# Designing a minibinder against MraZ

This site on MraZ, a transcriptional regulator from Eubacteriales, mixes hydrophobic side chains with carboxylates and exposed loop backbone. A binder has to cover the nonpolar surface while leaving the neighbouring polar groups with partners or access to water. The starting design is a 63-residue minibinder that meets the site with two helices.

Target sequence: MYFFGKYNHQMDAKGRLRIPCKLKSALGSDFIVSRGVGGCLFIFAPDKIEEIQRKLASIPFGDKQNQKTARTFFASIDQPEEDNQGRFILDPSLRKFADIKKGVVFVGVGNRIELWSEERWNEYNNLDNPEAFDEAFVDLEKYGV

Starting binder: SREEEIAKLRAKIAKLEKRLAQHRREQAEAKGPSPEEEARADEIDRGMVALIRIHQSMLDELQ

In silico complex, binder last:
Amino acid sequence: MYFFGKYNHQMDAKGRLRIPCKLKSALGSDFIVSRGVGGCLFIFAPDKIEEIQRKLASIPFGDKQNQKTARTFFASIDQPEEDNQGRFILDPSLRKFADIKKGVVFVGVGNRIELWSEERWNEYNNLDNPEAFDEAFVDLEKYGV
Amino acid sequence: SREEEIAKLRAKIAKLEKRLAQHRREQAEAKGPSPEEEARADEIDRGMVALIRIHQSMLDELQ
């Protein structure tokens, strides 16, 4: 199952959001929200937990920094309940981490969804300029892209 | 405090267990699932069990 596209939404005054309907079928009802990289949040189905745990199991016991990072990642996870209209309350600590106040952007990035504040998305998306994108994309060629 | 952290972990584990129980009820009530639907539901179940066990391990370290 794969997630693609960019969807602009707004969090309501009660801190509620809906998963964009085009992403919802693949995501399912048991989705998990966690801290993401770059100041976003990750949203994914629970089957990804085993994959994440398997990869993190390779962290050496003496690598205290990465062991701490892995625990922080799992400690930040929430599995929100959806109401009858498919809305969920975004956990306040996750809102604070991602600086989400009203405008949000959902972005499908393959095997997960990223949830950004609209402001952070615009700041972190410095590749809207075609020339900047071309320069950044050259670096990806080392991965056969 | 340590006691506040323990209370938060216990509450989170209870919430995760409630969601897992609901998933298992939905799976048991499904009528005529395909093999693919059964495999997907099993993948979801295993993921939620793993998440619960991770949080239980964190709780055990504080106790």

All structures here are generated by a model, and every effect on binding is predicted from them rather than measured. Each trial mutates the parent sequence, meaning the best binder so far.

Trial 1. K18R and R19H alter the binder's first helix, where Lys18 has no steady partner and Arg19 forms a salt bridge with target Asp30 and rests on target Gln79. According to the structural model, the pair leaves binding essentially unaffected, and it is not kept. Arg18 pairs with target Glu81, while His19 lies against target Gln79 and Glu81 and hydrogen-bonds to the Gln79 backbone. One salt bridge may simply replace another.

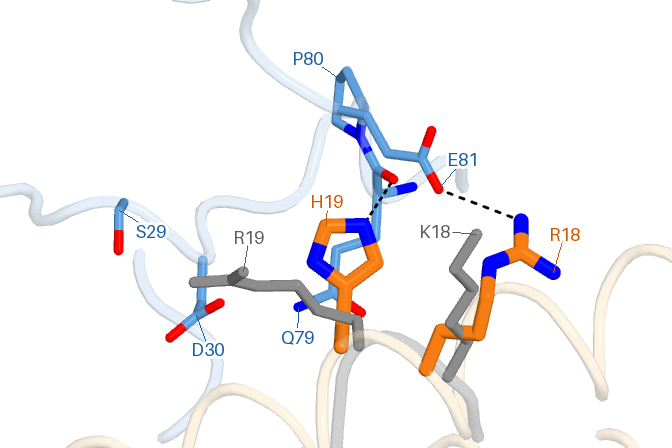
R19H and K18R, with old side chains in gray, new ones in orange, and target residues including Asp30, Gln79 and Glu81 in blue. Dashes in these pictures mark polar contacts in a single prediction; the discussion ignores those that don't recur across predictions.

Trial 2. R19H alone replaces the arginine that contacts target Asp30 and Gln79. The complex is likely about as tight as with the parent sequence, which stays. His19 makes the same contacts as in trial 1, and these apparently offset the lost salt bridge even without Arg18.

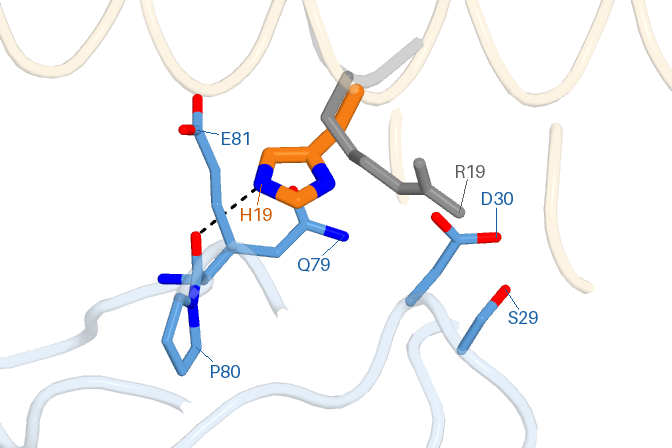
R19H beside target Asp30, Gln79 and Glu81.

Trial 3. L16S and R19E change two residues that lie against target Gln79, and reverse the charge facing target Asp30. The variant is predicted to bind about as well and is not carried forward. Ser16 hydrogen-bonds to target Gln79, and Glu19 still covers that residue, though close to the negative charges of target Asp30 and Glu81. New packing by binder Lys15, Met48 and His55 may balance the repulsion.

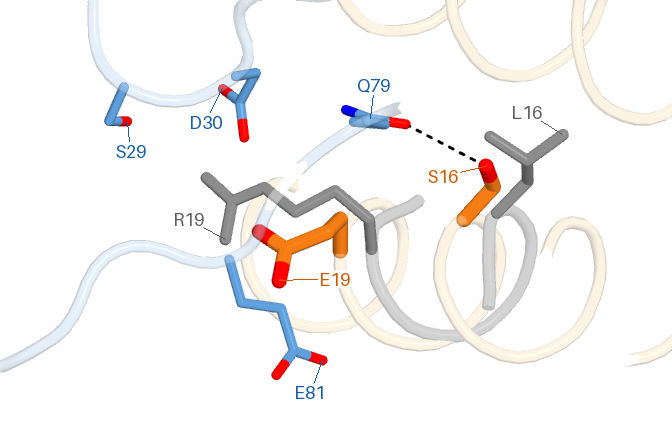
R19E and L16S with target Asp30, Gln79 and Glu81.

Trial 4. I54T puts a smaller, polar residue in the second helix, where Ile54 contacts target Gln53 and Phe74. In the model, the mutation sharply decreases binding, and it is dropped. No reliable bound arrangement emerges, but threonine plausibly offers the aromatic ring too little nonpolar surface.

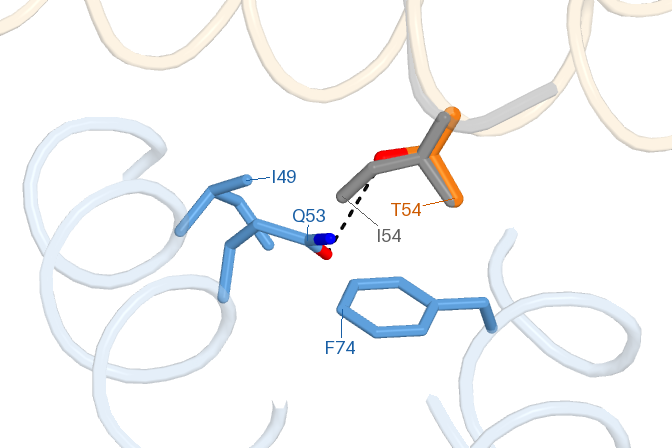
I54T with target Ile49, Gln53 and Phe74.

Trial 5. R19S shortens the side chain that reaches target Asp30 and Gln79. The complex is likely looser, so the parent sequence stands. Ser19 hydrogen-bonds to target Gln79 but no longer packs against it. Histidine and glutamate both preserve that packing, which suggests that size matters more here than positive charge.

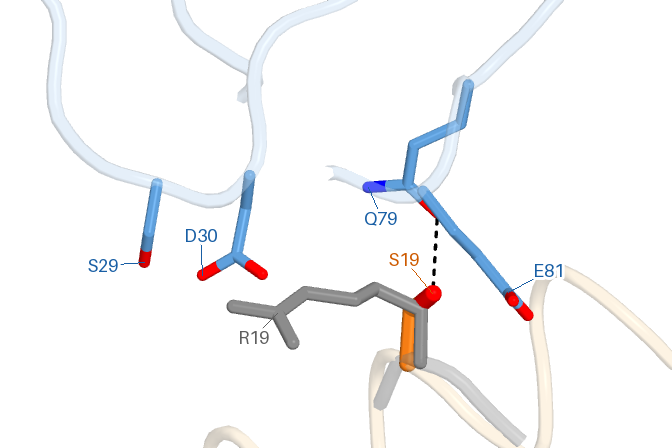
R19S near target Asp30, Gln79 and Glu81.

Trial 6. L51F enlarges a second-helix residue seated among target Ile32, Ile49 and Ile77. The variant is predicted to bind far worse and is discarded. The model cannot place it with confidence, perhaps because a rigid ring does not fit among these branched side chains.

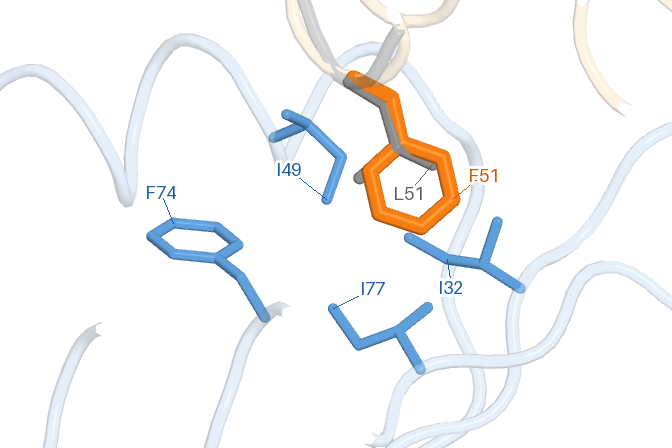
L51F with target Ile32, Ile49, Phe74 and Ile77.

Trial 7. K18R, R19H and E43A combine the mutations of trial 1 with the replacement of binder Glu43, which sits near target Asp47. According to the structural model, binding increases, and this becomes the parent sequence. Ala43 rests on target Asp47, Arg18 pairs with target Glu81, and His19 hydrogen-bonds to target Asp30 and the backbone of Gln79 and Pro80. Only E43A separates this variant from trial 1, so relief of carboxylate repulsion probably supplies the gain, at least alongside the other two mutations.

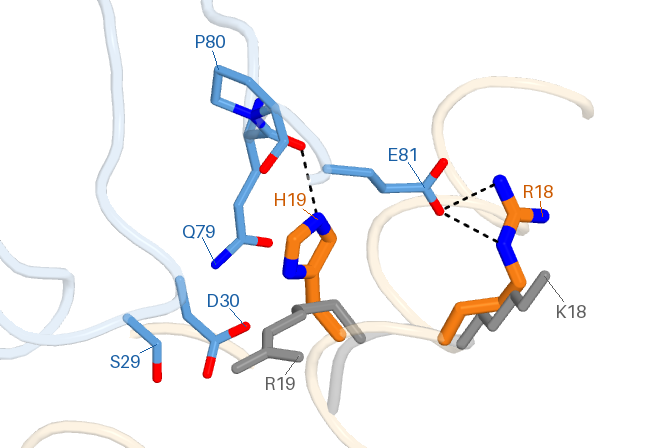
R19H and K18R with target Asp30, Gln79, Pro80 and Glu81.

Trial 8. K12Q neutralizes a first-helix lysine that hydrogen-bonds to the backbone of target Ala75 and Ile77. The complex is likely looser, and the mutation is not kept. Gln12 preserves those bonds, but binder Leu51 and His55 lose touch with target Ile77. A charged amine may hold the backbone carbonyls more firmly than an amide does.

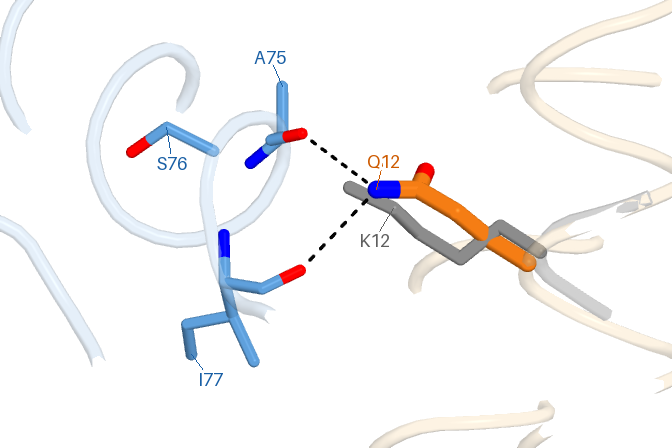
K12Q beside target Ala75, Ser76 and Ile77.

Trial 9. R18Q and I54M replace the arginine paired with target Glu81 and the isoleucine on target Gln53 and Phe74. The variant is predicted to bind much worse and is set aside. Met54 keeps the same partners, whereas Gln18 only grazes target Glu81 and binder His19 loses hydrogen bonds. The missing salt bridge probably contributes, but methionine's share cannot be separated.

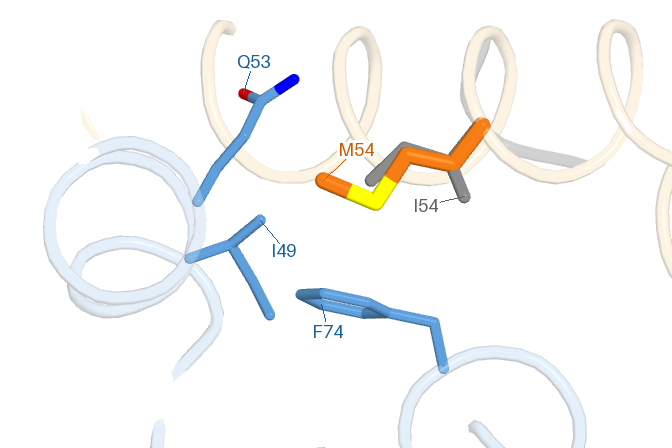
I54M with target Ile49, Gln53 and Phe74.

Trial 10. L16A trims the leucine on target Gln79, and E61Q neutralizes a second-helix glutamate paired with target Arg71. The complex is likely tighter, and both mutations enter the parent sequence. Ala16 hardly reaches the target, and Gln61 has no lasting partner. Binder Glu26 no longer sits near target Asp30, which may ease repulsion, but the contacts do not clearly explain the gain or assign it to either mutation.

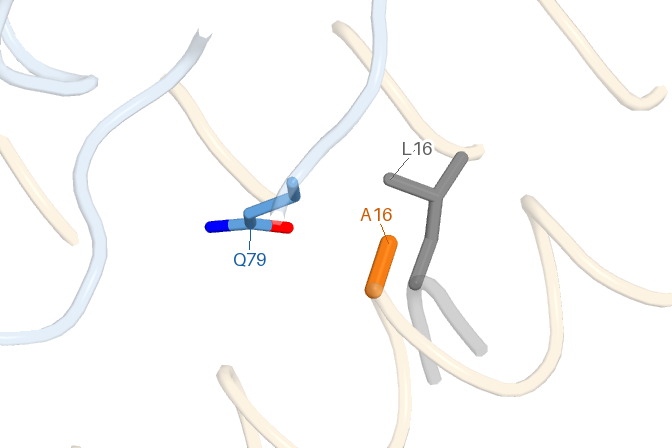
L16A beside target Gln79.

Trial 11. R18M exchanges the arginine paired with target Glu81 for a long, uncharged side chain. Modelled binding decreases, so arginine stays. Met18 merely brushes target Glu81, and binder His19 loses contacts with target Pro80 and Glu81. Length alone seems a poor substitute for charge.

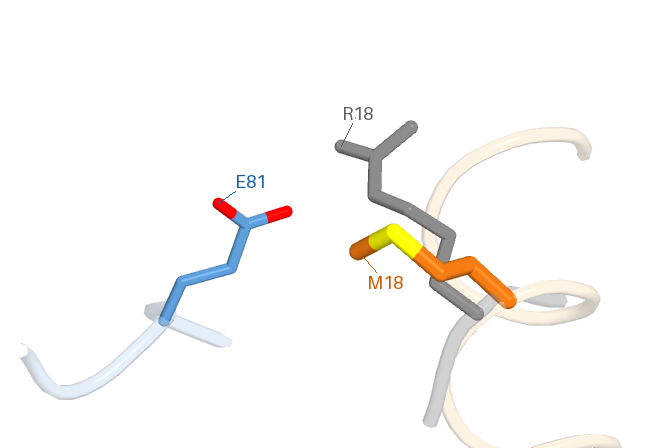
R18M beside target Glu81.

Trial 12. K15Y replaces the first-helix lysine paired with target Asp78, and L51M the leucine on target Ile32 and Ile77. The variant is expected to bind far worse and is dropped. Met51 touches more of the target, and Tyr15 reaches target Glu81 and the Glu82 backbone. However, binder Arg18 loses its salt bridge, and binder Lys12 trades its backbone bonds for target Asp78. This rearranged polar network may be the cost, though neither mutation is tested alone.

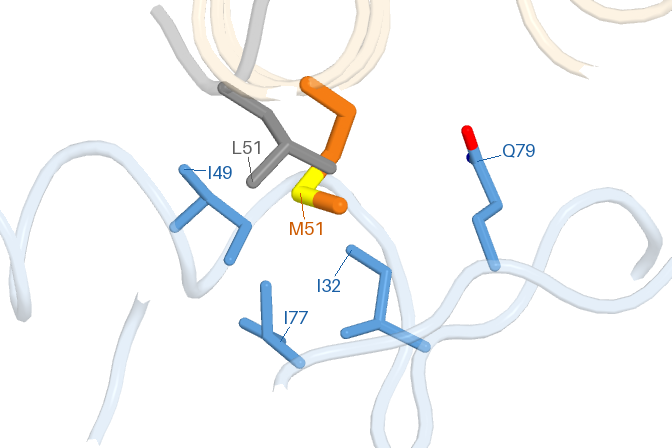
L51M among target Ile32, Ile49, Ile77 and Gln79.

Trial 13. I44H introduces a polar ring where the second helix rests on target Pro46 and Asp47. According to the structural model, binding falls steeply, and the parent sequence is retained. His44 leaves target Asp47 and hydrogen-bonds to target Asp30, while binder His19 loses its hold on target Gln79 and Pro80. The two histidines may compete for the same patch.

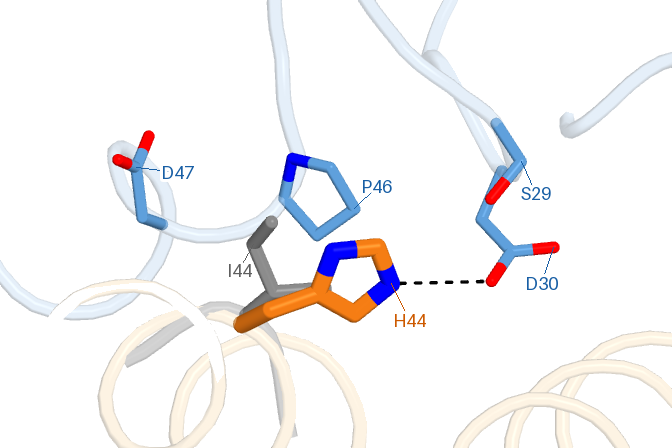
I44H with target Asp30, Pro46 and Asp47.

Trial 14. R40L and I54T both alter the second helix. Arg40 touches target Met1, bonds to the target Ala26 backbone and pairs with target Asp47, while Ile54 covers target Gln53 and Phe74. The complex is likely far looser, and neither mutation is kept. No dependable placement is found. I54T is already very costly alone in trial 4, so the effect of R40L remains unknown.

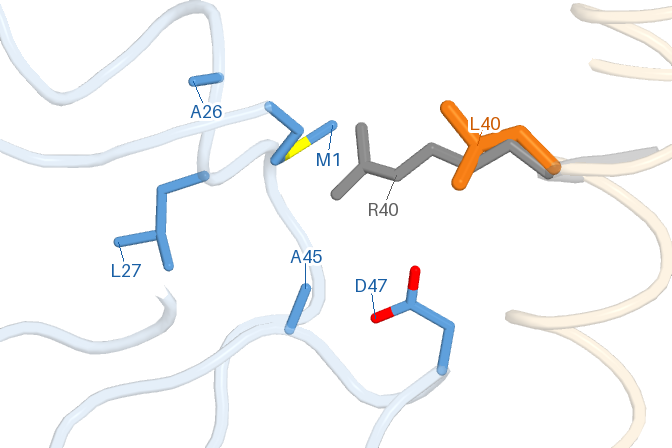
R40L, laid onto the parent's pose, with target Met1, Ala26 and Asp47.

Trial 15. K15L replaces the lysine paired with target Asp78, and I44L shifts the branch point of the residue on target Pro46 and Asp47. The variant is predicted to bind worse and is not adopted. Leu44 keeps both partners, while Leu15 lies against target Glu81 and binder His55 loses its bond to the target Phe74 backbone. The lost salt bridge is a plausible cause, although I44L may contribute.

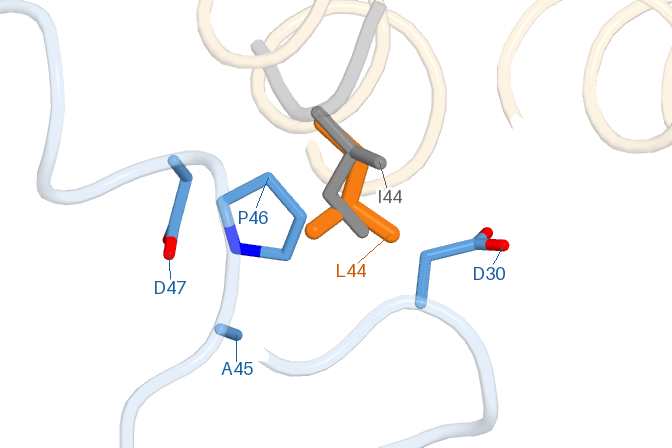
I44L with target Asp30, Pro46 and Asp47.

Trial 16. R18Y substitutes an aromatic ring for the arginine paired with target Glu81. The model indicates decreased binding, so the parent sequence is unchanged. Tyr18 lies against the glutamate without complementing its charge. As with methionine, the loss of the salt bridge probably matters.

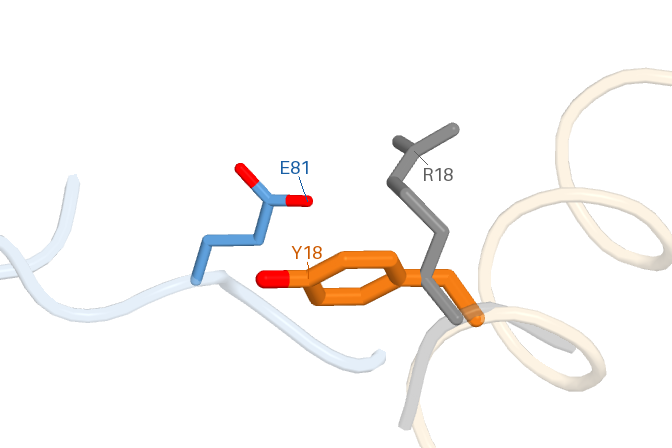
R18Y beside target Glu81.

Trial 17. G47K adds a long, positive side chain to the second helix, where Gly47 lightly touches target Pro46, Ile49 and Glu50. The complex is likely much looser, and glycine stays. The model settles on no convincing arrangement. Despite the nearby acid, there is probably no room for lysine where the helix passes so close.

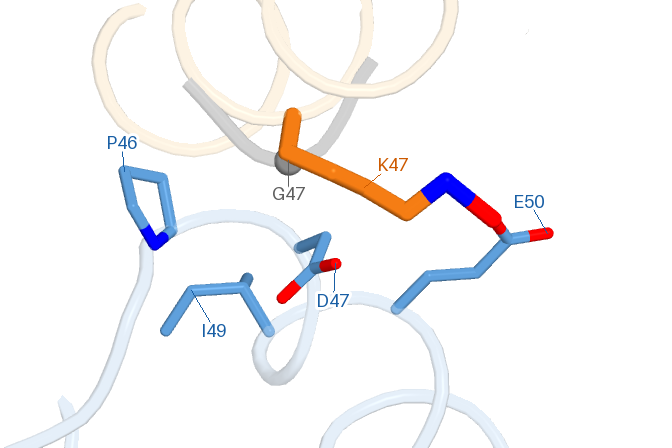
G47K with target Pro46, Asp47, Ile49 and Glu50.

Trial 18. A16Q lengthens the alanine that scarcely reaches target Gln79. The variant is predicted to bind better and is kept. Gln16 packs against target Gln79 and binder His55 gains contact with target Ile77, though binder His19 and Leu51 each lose some packing. Glutamine may suit this polar neighbour by combining reach, which leucine also has, with an easily solvated tip.

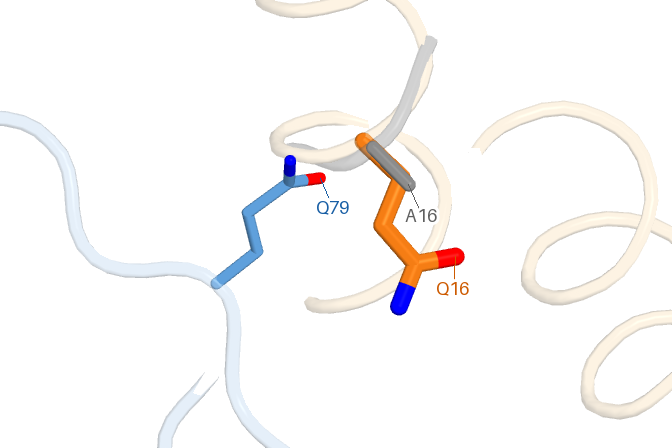
A16Q beside target Gln79.

The best design is that of trial 18, which differs from the start by L16Q, K18R, R19H, E43A and E61Q. It is predicted to bind far better than the starting binder, through a confidently modelled interface.

Final binder: SREEEIAKLRAKIAKQERHLAQHRREQAEAKGPSPEEEARADAIDRGMVALIRIHQSMLDQLQ

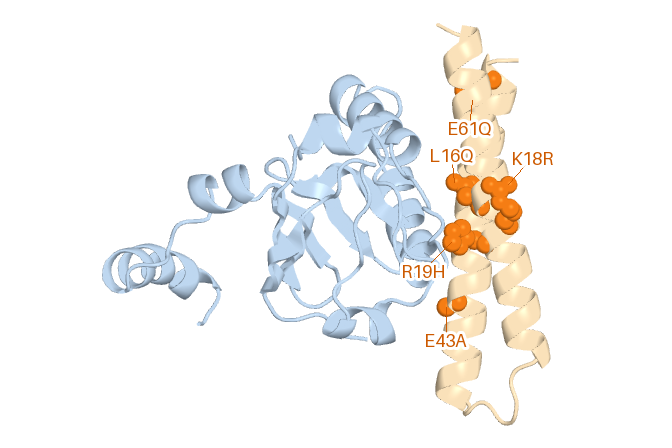
The final complex, with the target in pale blue, the binder in pale orange, and side chains that differ from the start as orange spheres.

On the binder's first helix, the predictions favor polar partners for the target's acidic loop: Lys12 for the backbone at target Ile77, Lys15 for target Asp78 and Arg18 for target Glu81. Every variant that removes one of these positive charges has weaker predicted binding. Positions 16 and 19 are more tolerant, and are well served by side chains long enough to lie against target Gln79, such as glutamine and histidine respectively.

On the second helix, the predictions favor closely fitted nonpolar residues: Ile44 on target Pro46, Leu51 on target Ile77 and Ile54 on target Phe74, with glycine at 47 and alanine at 43. Binder Met48 and Met58 extend the packing, and Arg40, Arg46 and His55 add polar contacts, though none of these is tested alone. The choices to avoid are an acid facing target Asp47, serine at 19, histidine at 44, lysine at 47, phenylalanine at 51 and threonine at 54.